Shaping a nanobody against a transposase helix-turn-helix protein

A greasy isoleucine stands out among the glutamates and glutamines of one helix in our target, a transposase helix-turn-helix domain-containing protein from Cyanophyceae.

The target sequence is: MTSPLERIESHPQEAKRLIGIRYEDFISLVMLAEQRHIEKQAEIEKNKIRLIAPGGGRSAEMTVKQGICLCLVYLRQKPTFEILGLLFSVSRNKANKTFNYWVEILP

The starting nanobody is: QVQLQESGGGLVQAGGSLRLSCTTSGFIDSIFADSWFRQAPGEEREFVGAIRVEGGRTYYADSVKGRFTISRDNAKNTFYLQMNSLKTEDTAVYYCAALVFGSSPAGSKYYWGQGTQVTVSS

A model of the two together, with the target as the first chain:
Amino acid sequence: MTSPLERIESHPQEAKRLIGIRYEDFISLVMLAEQRHIEKQAEIEKNKIRLIAPGGGRSAEMTVKQGICLCLVYLRQKPTFEILGLLFSVSRNKANKTFNYWVEILP
Amino acid sequence: QVQLQESGGGLVQAGGSLRLSCTTSGFIDSIFADSWFRQAPGEEREFVGAIRVEGGRTYYADSVKGRFTISRDNAKNTFYLQMNSLKTEDTAVYYCAALVFGSSPAGSKYYWGQGTQVTVSS
């Protein structure tokens, strides 16, 4: 099953129909989202200094591209979060949390 | 799980240049971006800039754009802050940091170095 992100990367001309903006505008938005993510996480860590400690990795992750694409699909197509999760191979709860994080960062 | 160590701080005259280095070790495959911050006495810690580990795109605070450059040497797991045209207001403790992308964006965390002093005299 091809995800919406895989679809628009292989067929960029379909981006406006599927996610509501042209592929090149999507890429520009991803770059802005990366910058805002770095800045937001820095603000959360403001005035705190933490010495390095060993820790475990994580299991699965969504890239910034996947998260932004997920937001745009939600806004364009208005699926349930359950369907959105199926499209991006994540749980309903993860789809919901991903949308809520990135929608606040988007202009 | 990620360790960072700065080096290269010191005393420099206004208008001069200085290059800071940060070596990363540990579970470095999870690093999203390598970053520099600074904190002057009595002030909040300020973002200086970052380099995205994948692809190498750089980001800078407005106060340092055009004067500071961040680069990364993947072979040495080291990233740098080249500081040019230094001003007295650049005086601060500089920290390198690694932003690790968690299982979700809200689960991301910064790991910090110990800091290195940069002093710019007039």
């Amino acid at each position: 099953m091809t995800s919406p992100l895989e679809r628009i990367e292989s067929h960029p001309q379909e981006a406006k129909r599927l996610i509501g903006i042209r592929y090149e505008d999507f890429i520009s938005l991803v770059m802005l989202a990366e910058q805002r993510h770095i800045e937001k996480q820095a603000e959360i860590e403001k005035n705190k200094i933490r010495l390095i400690a060993p820790g475990g990795g994580r299991s699965a992750e969504m890239t910034v591209k996947q998260g932004i694409c997920l937001c745009l699909v939600y806004l364009r197509q208005k699926p349930t979060f359950e369907i959105l999760g199926l499209l991006f191979s994540v749980s309903r709860n993860k789809a919901n949390k991903t949308f809520n994080y990135w929608v606040e960062i988007l202009p | 799980q990620v360790q960072l160590q700065e080096s290269g701080g010191g005393l420099v005259q206004a208008g001069g240049s200085l290059r800071l280095s940060c070596t990363t070790s540990g579970f470095i495959d999870s690093i999203f971006a390598d970053s520099w911050f600074r904190q002057a006495p009595g002030e909040e810690r300020e973002f200086v800039g970052a380099i995205r580990v994948e692809g190498g795109r750089t980001y800078y605070a407005d106060s340092v754009k055009g004067r500071f450059t961040i680069s990364r040497d993947n072979a040495k797991n080291t990233f740098y802050l080249q500081m040019n045209s230094l001003k007295t207001e650049d005086t601060a403790v500089y920290y390198c940091a690694a932003l690790v992308f968690g299982s979700s964006p809200a689960g991301s965390k910064y790991y910090w170095g110990q800091g290195t002093q940069v002093t710019v005299s007039s």

That isoleucine is target Ile38. Numbering runs sequentially along each chain, without an antibody scheme. All structures here are computed, and each effect comes from comparing predicted interfaces rather than from measurement. Every swap is made in the binder, on the current lead.

Design 1 makes G102Q+Y110W in CDR3, the third binding loop. The starting nanobody has no reliable placement, so neither old residue has known partners. The pair is predicted to leave it binding less tightly. The variant cannot be placed either, so contacts offer no explanation.

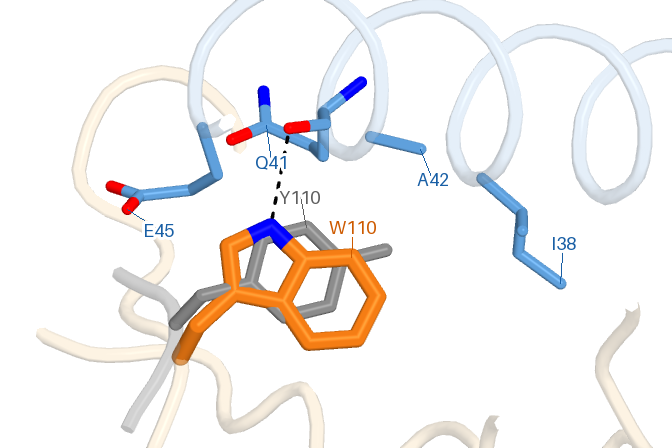
Y110W near target Ile38, Gln41, Ala42 and Glu45, with the old side chain gray, the new one orange and target residues blue. Throughout, dashed lines are the polar contacts of just the one model drawn; the text follows the consensus of the predictions, so the two can differ.

Design 2 makes V100I+F101E+Y111Q in the same unplaced loop. Predicted engagement improves, and this becomes the current lead. A pose emerges with Glu101 against target Ala60, while Ile100 and Gln111 make no lasting contact. Trading two aromatics for polar residues may suit this charged surface, but no single swap can be credited.

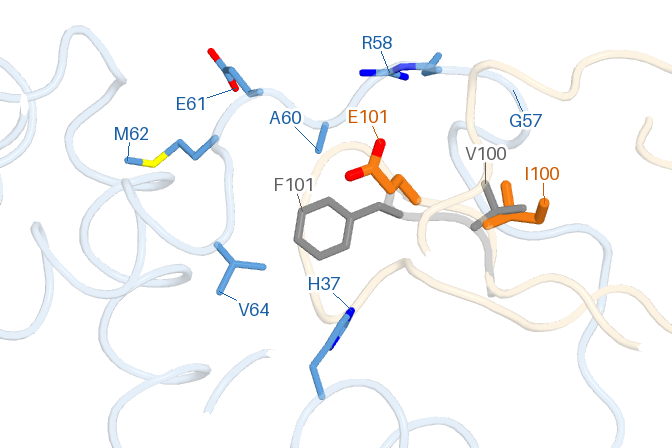
F101E and V100I near target Arg58, Ala60 and Glu61.

Design 3 is S30D+L99I. Ser30 in CDR1 rests on target Gly57, and Leu99 in CDR3 on target Ile38 and Gln41. The modelled interface is likely far worse than the current lead's, and the pose becomes uncertain. Isoleucine's earlier branching may fit the helix poorly, or the new charge may be unwelcome.

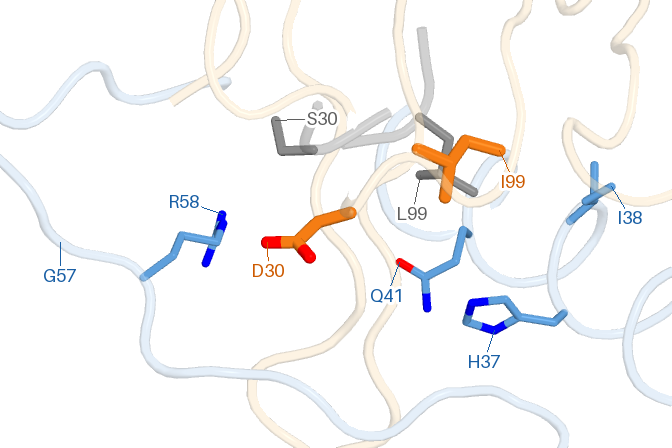
L99I and S30D near target Ile38, Gln41 and Gly57.

Design 4 is S30T+R57K+Y110N. Ser30 meets target Gly57, and Arg57 in CDR2 meets target Met31. Tyr110 lies across target Gln41, Ala42 and Glu45 and hydrogen-bonds to the Ile38 backbone. Binding is expected to be much weaker, with no dependable pose. Two swaps are conservative, so suspicion falls on asparagine, which lacks tyrosine's reach.

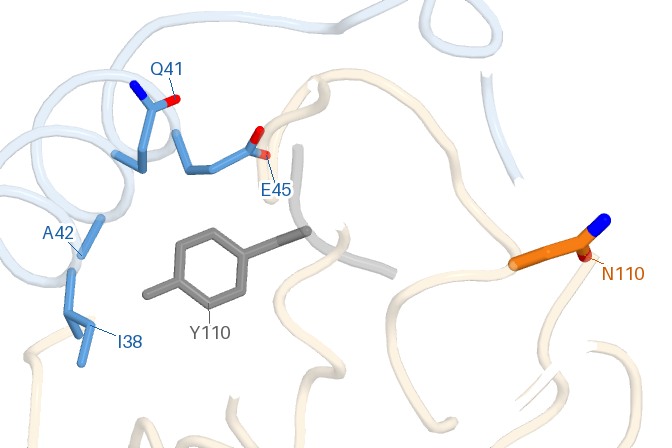
Y110N laid onto the earlier pose, near target Ile38, Gln41, Ala42 and Glu45.

Design 5 is F32R+G102V+P105N. Phe32 in CDR1 nestles against target His37, Ile38 and Val64, Gly102 grazes the target loop around Arg58, and Pro105 leans on target Tyr101 and Trp102. Computed engagement drops sharply, and no clear pose remains. Replacing two nonpolar contacts with polar groups is a plausible cause, as is crowding by valine.

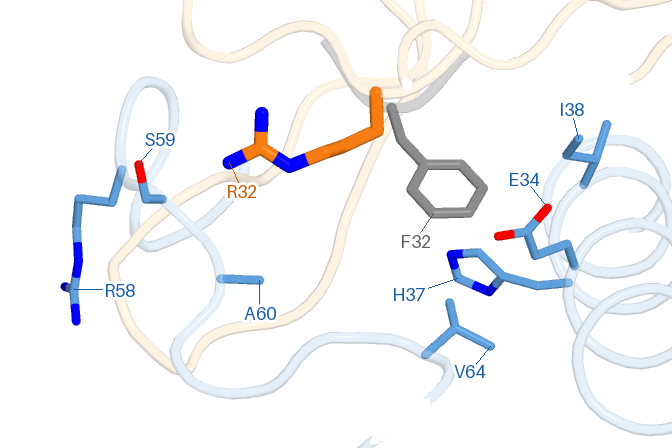
F32R laid onto the earlier pose, near target His37, Ile38 and Val64.

Design 6 is F32H+R52E+S103Q. Phe32 covers that same patch, Arg52 in CDR2 forms a salt bridge with target Glu34, and the Ser103 backbone in CDR3 hydrogen-bonds to target Lys94. The predicted interface is far poorer, and placement is unreliable. Glu52 would presumably repel target Glu34, though the other swaps may share the blame.

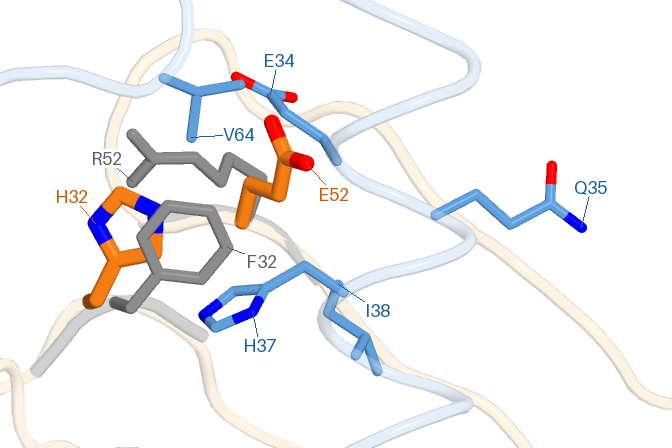
F32H and R52E near target Glu34, His37 and Ile38.

Design 7 is Y59D+L99V. Tyr59 in CDR2 hydrogen-bonds to target Glu34 and covers Gln35 and Ile38, while binder Leu99 also touches Ile38. The pair is predicted to loosen binding greatly, leaving no settled pose. Both side chains shrink, probably uncovering the helix, and aspartate brings negative charge toward an acidic patch.

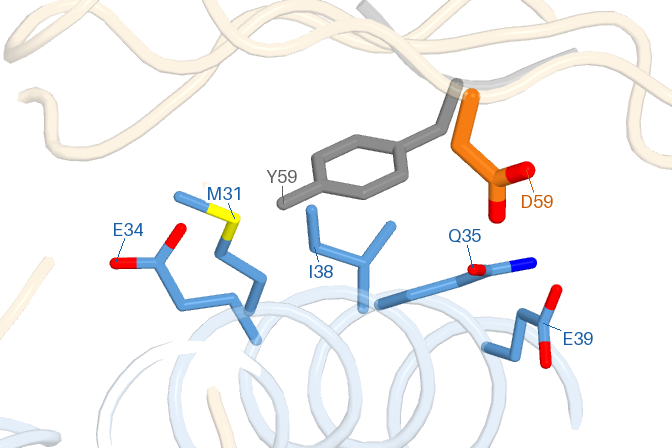
Y59D laid onto the earlier pose, near target Glu34, Gln35 and Ile38.

Design 8 is Y59P+S103R, altering the residues bonded to target Glu34 and Lys94. Modelled engagement is comparable, so the current lead stays. Pro59 touches target Gln35 and Glu39, Arg103 pairs backbone to backbone with target Glu61, and framework Trp112 reaches target Arg50. Either the tyrosine is dispensable or a gain offsets its loss.

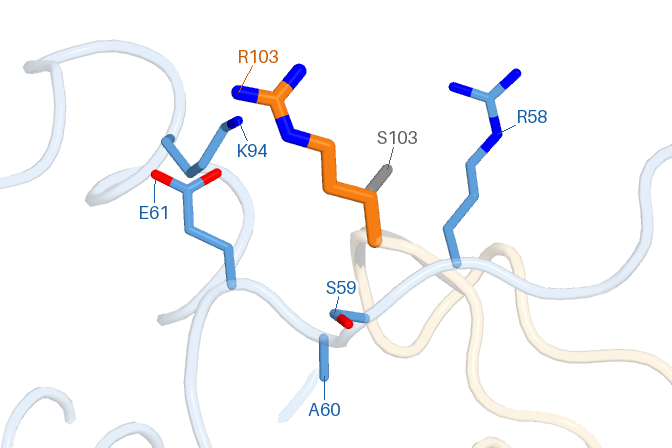
S103R near target Arg58, Glu61 and Lys94.

Design 9 is F32N+S104D. Phe32 sits on the patch around target Ile38, whereas Ser104 in CDR3 only brushes target Lys94. The computed interface is likely much worse, with no trustworthy pose. Every replacement of Phe32 has accompanied a large loss, suggesting its nonpolar ring matters, although none was made alone.

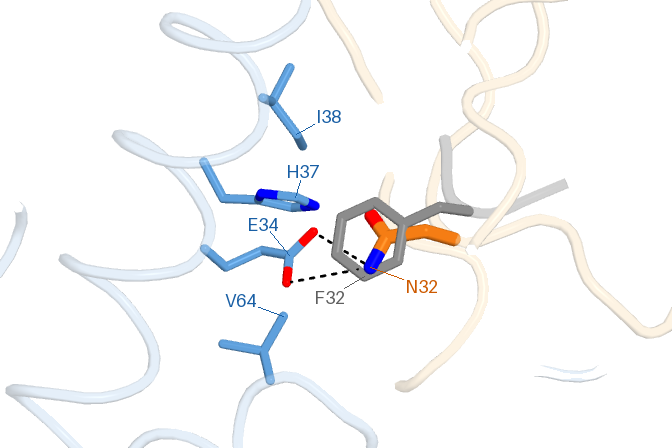
F32N near target Glu34, His37, Ile38 and Val64.

Design 10 is S103R+G107D, both in CDR3. Ser103 bonds to target Lys94, and Gly107 skims target Ala53. Binding is predicted to tighten, and this becomes the current lead. Arg103 again pairs with the target Glu61 backbone, while Asp107 has no steady partner. Framework Phe47 gains target Glu39, binder Tyr59 trades target Ile38 for Met31, and binder Trp112 leaves target Glu45. The backbone pairing may help anchor the loop.

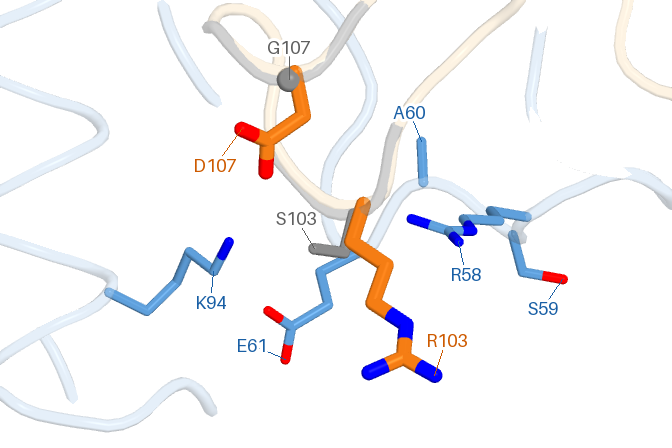
S103R and G107D near target Arg58, Glu61 and Lys94.

Design 11 is E101W+R103N. Glu101 lightly touches target Arg58 and Ala60, and Arg103 holds target Glu61. Predicted engagement is greatly reduced. Trp101 spreads over target His37, Ser59, Ala60 and Val64, but the Asn103 backbone bonds to target Lys94 instead, and binder Tyr59 and Tyr110 each lose a hydrogen bond. The bulky ring may gain its contacts at the expense of the wider fit.

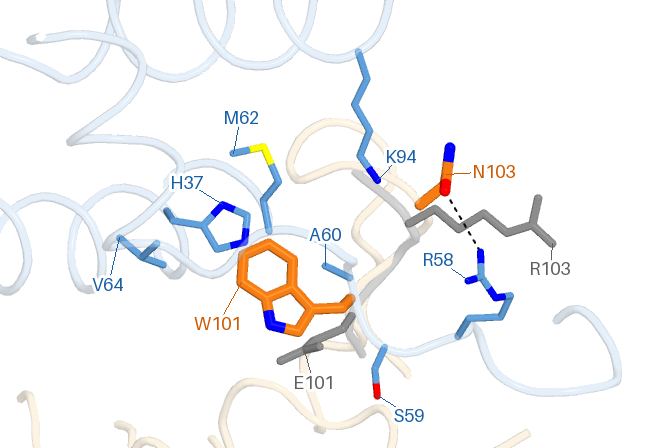
E101W and R103N near target His37, Ala60, Val64 and Lys94.

Design 12 is F27L+R57Q. Phe27 in CDR1 touches target Gly57, and binder Arg57 touches target Met31. The modelled interface is about equal, and the swaps are not kept. Leu27 loses steady contact while Gln57 still meets target Met31, suggesting that neither old side chain is essential.

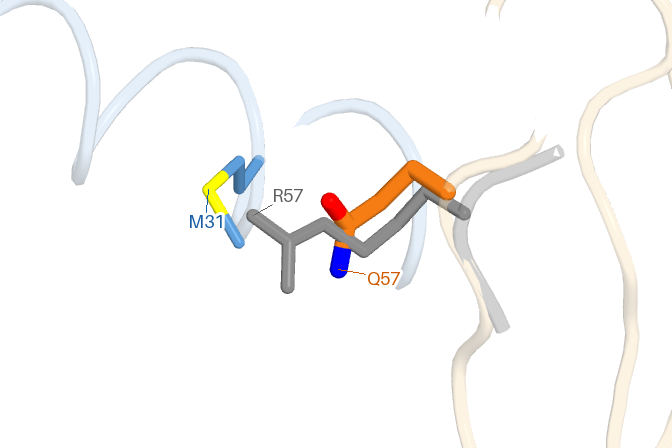
R57Q beside target Met31.

Design 13 is I28T+P105L. Ile28 in CDR1 has no regular partner, and Pro105 lies against target Tyr101 and Trp102. The pair is expected to make binding tighter, and becomes the current lead. Leu105 fits among target Ala60, Thr63, Val64 and Trp102, and the binder's Ala106 backbone gains a hydrogen bond to target Gln41. Leucine plausibly fills a largely nonpolar hollow, although Thr28, still without steady contact, could contribute indirectly.

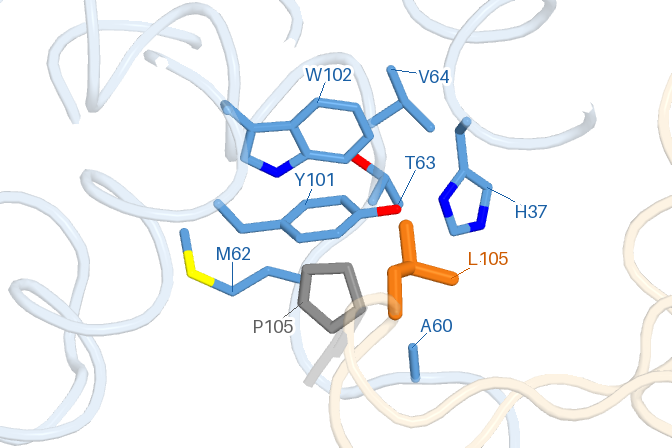
P105L near target Ala60, Thr63, Val64 and Trp102.

Design 14 is R57S+E101K+A106R. Arg57 touches target Met31, Glu101 now hydrogen-bonds to the target Ala60 backbone, and Ala106 contacts target Gln41 and Tyr101. Computed engagement is reduced. The binder adopts a different pose, with Ser57 bonded to target Glu34, Lys101 on target Leu32 and Arg106 unpartnered. Extra positive charge in CDR3 may suit its original, rather basic surroundings poorly.

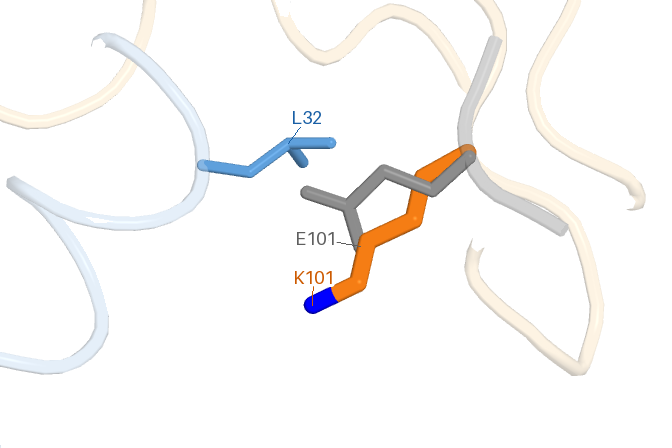
E101K near target Leu32, with the old binder laid onto the new pose.

Design 15 is D29S+R57N. Asp29 in CDR1 grazes target Gly57, and binder Arg57 rests on target Met31. The predicted interface roughly matches the current lead, which stays. Both new residues make only glancing contacts. Binder Ser30 gains a bond to the target Ser59 backbone while binder Phe27 leaves the target's glycines, so small changes may cancel.

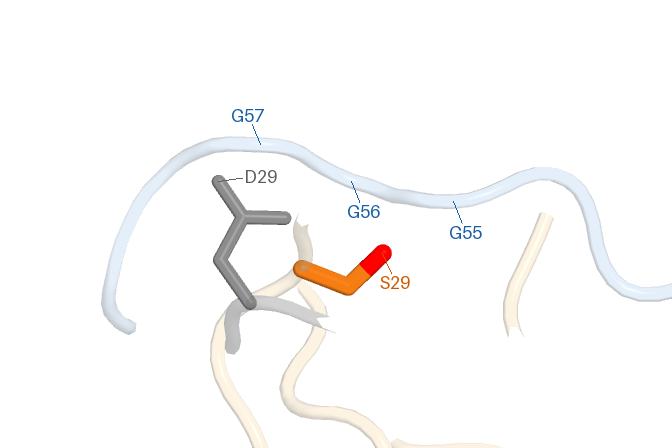
D29S near target Gly55, Gly56 and Gly57.

Design 16 is R103L+A106Y. Arg103 holds target Glu61 despite the nearby like charge of target Arg58, and Ala106 bonds through its backbone to target Gln41. Binding is predicted to be far weaker. Leu103 touches target Arg58, and Tyr106 meets target Lys94, Lys97 and Tyr101 and hydrogen-bonds to Thr98. However, the bonds from these positions to target Glu61 and Gln41 vanish, as does binder Glu101's bond to target Ala60, which probably outweighs the gains.

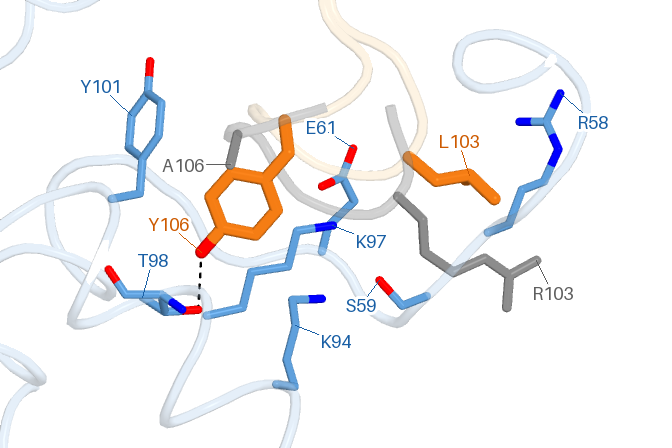
A106Y and R103L near target Arg58, Glu61, Thr98 and Tyr101.

The best overall is design 13, carrying I28T+V100I+F101E+S103R+P105L+G107D+Y111Q. Its predicted interface is far better than the start's and is modelled with moderate confidence.

Its sequence is: QVQLQESGGGLVQAGGSLRLSCTTSGFTDSIFADSWFRQAPGEEREFVGAIRVEGGRTYYADSVKGRFTISRDNAKNTFYLQMNSLKTEDTAVYYCAALIEGRSLADSKYQWGQGTQVTVSS

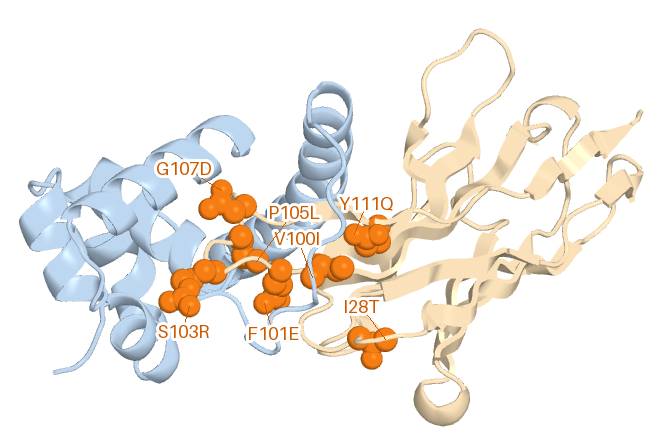
The whole final complex, with the target pale blue, the binder pale orange and side chains that differ from the start as orange spheres.

The predictions favor a binder that covers the helix around target Ile38 with nonpolar and aromatic side chains, here Phe32, Leu99 and Tyr110, supported by framework Phe47. Complementary charges surround this core: binder Arg52, Glu44 and Asp107 pair with target Glu34, Lys46 and Lys97, respectively. In CDR3, they favor leucine at 105 against target Val64 and Trp102, along with Glu101, Arg103 and a small Ala106, which hydrogen-bond to target Ala60, Glu61 and Gln41. Binder positions 27, 29 and 57 appear more forgiving.

Because the swaps came in groups, each preference is an inference. With that caution, the predictions argue against polar residues at binder position 32, an acid at 52, beta-branched residues at 99, a short side chain at 110, and bulky or positive replacements at 101 and 106, even when these add contacts of their own.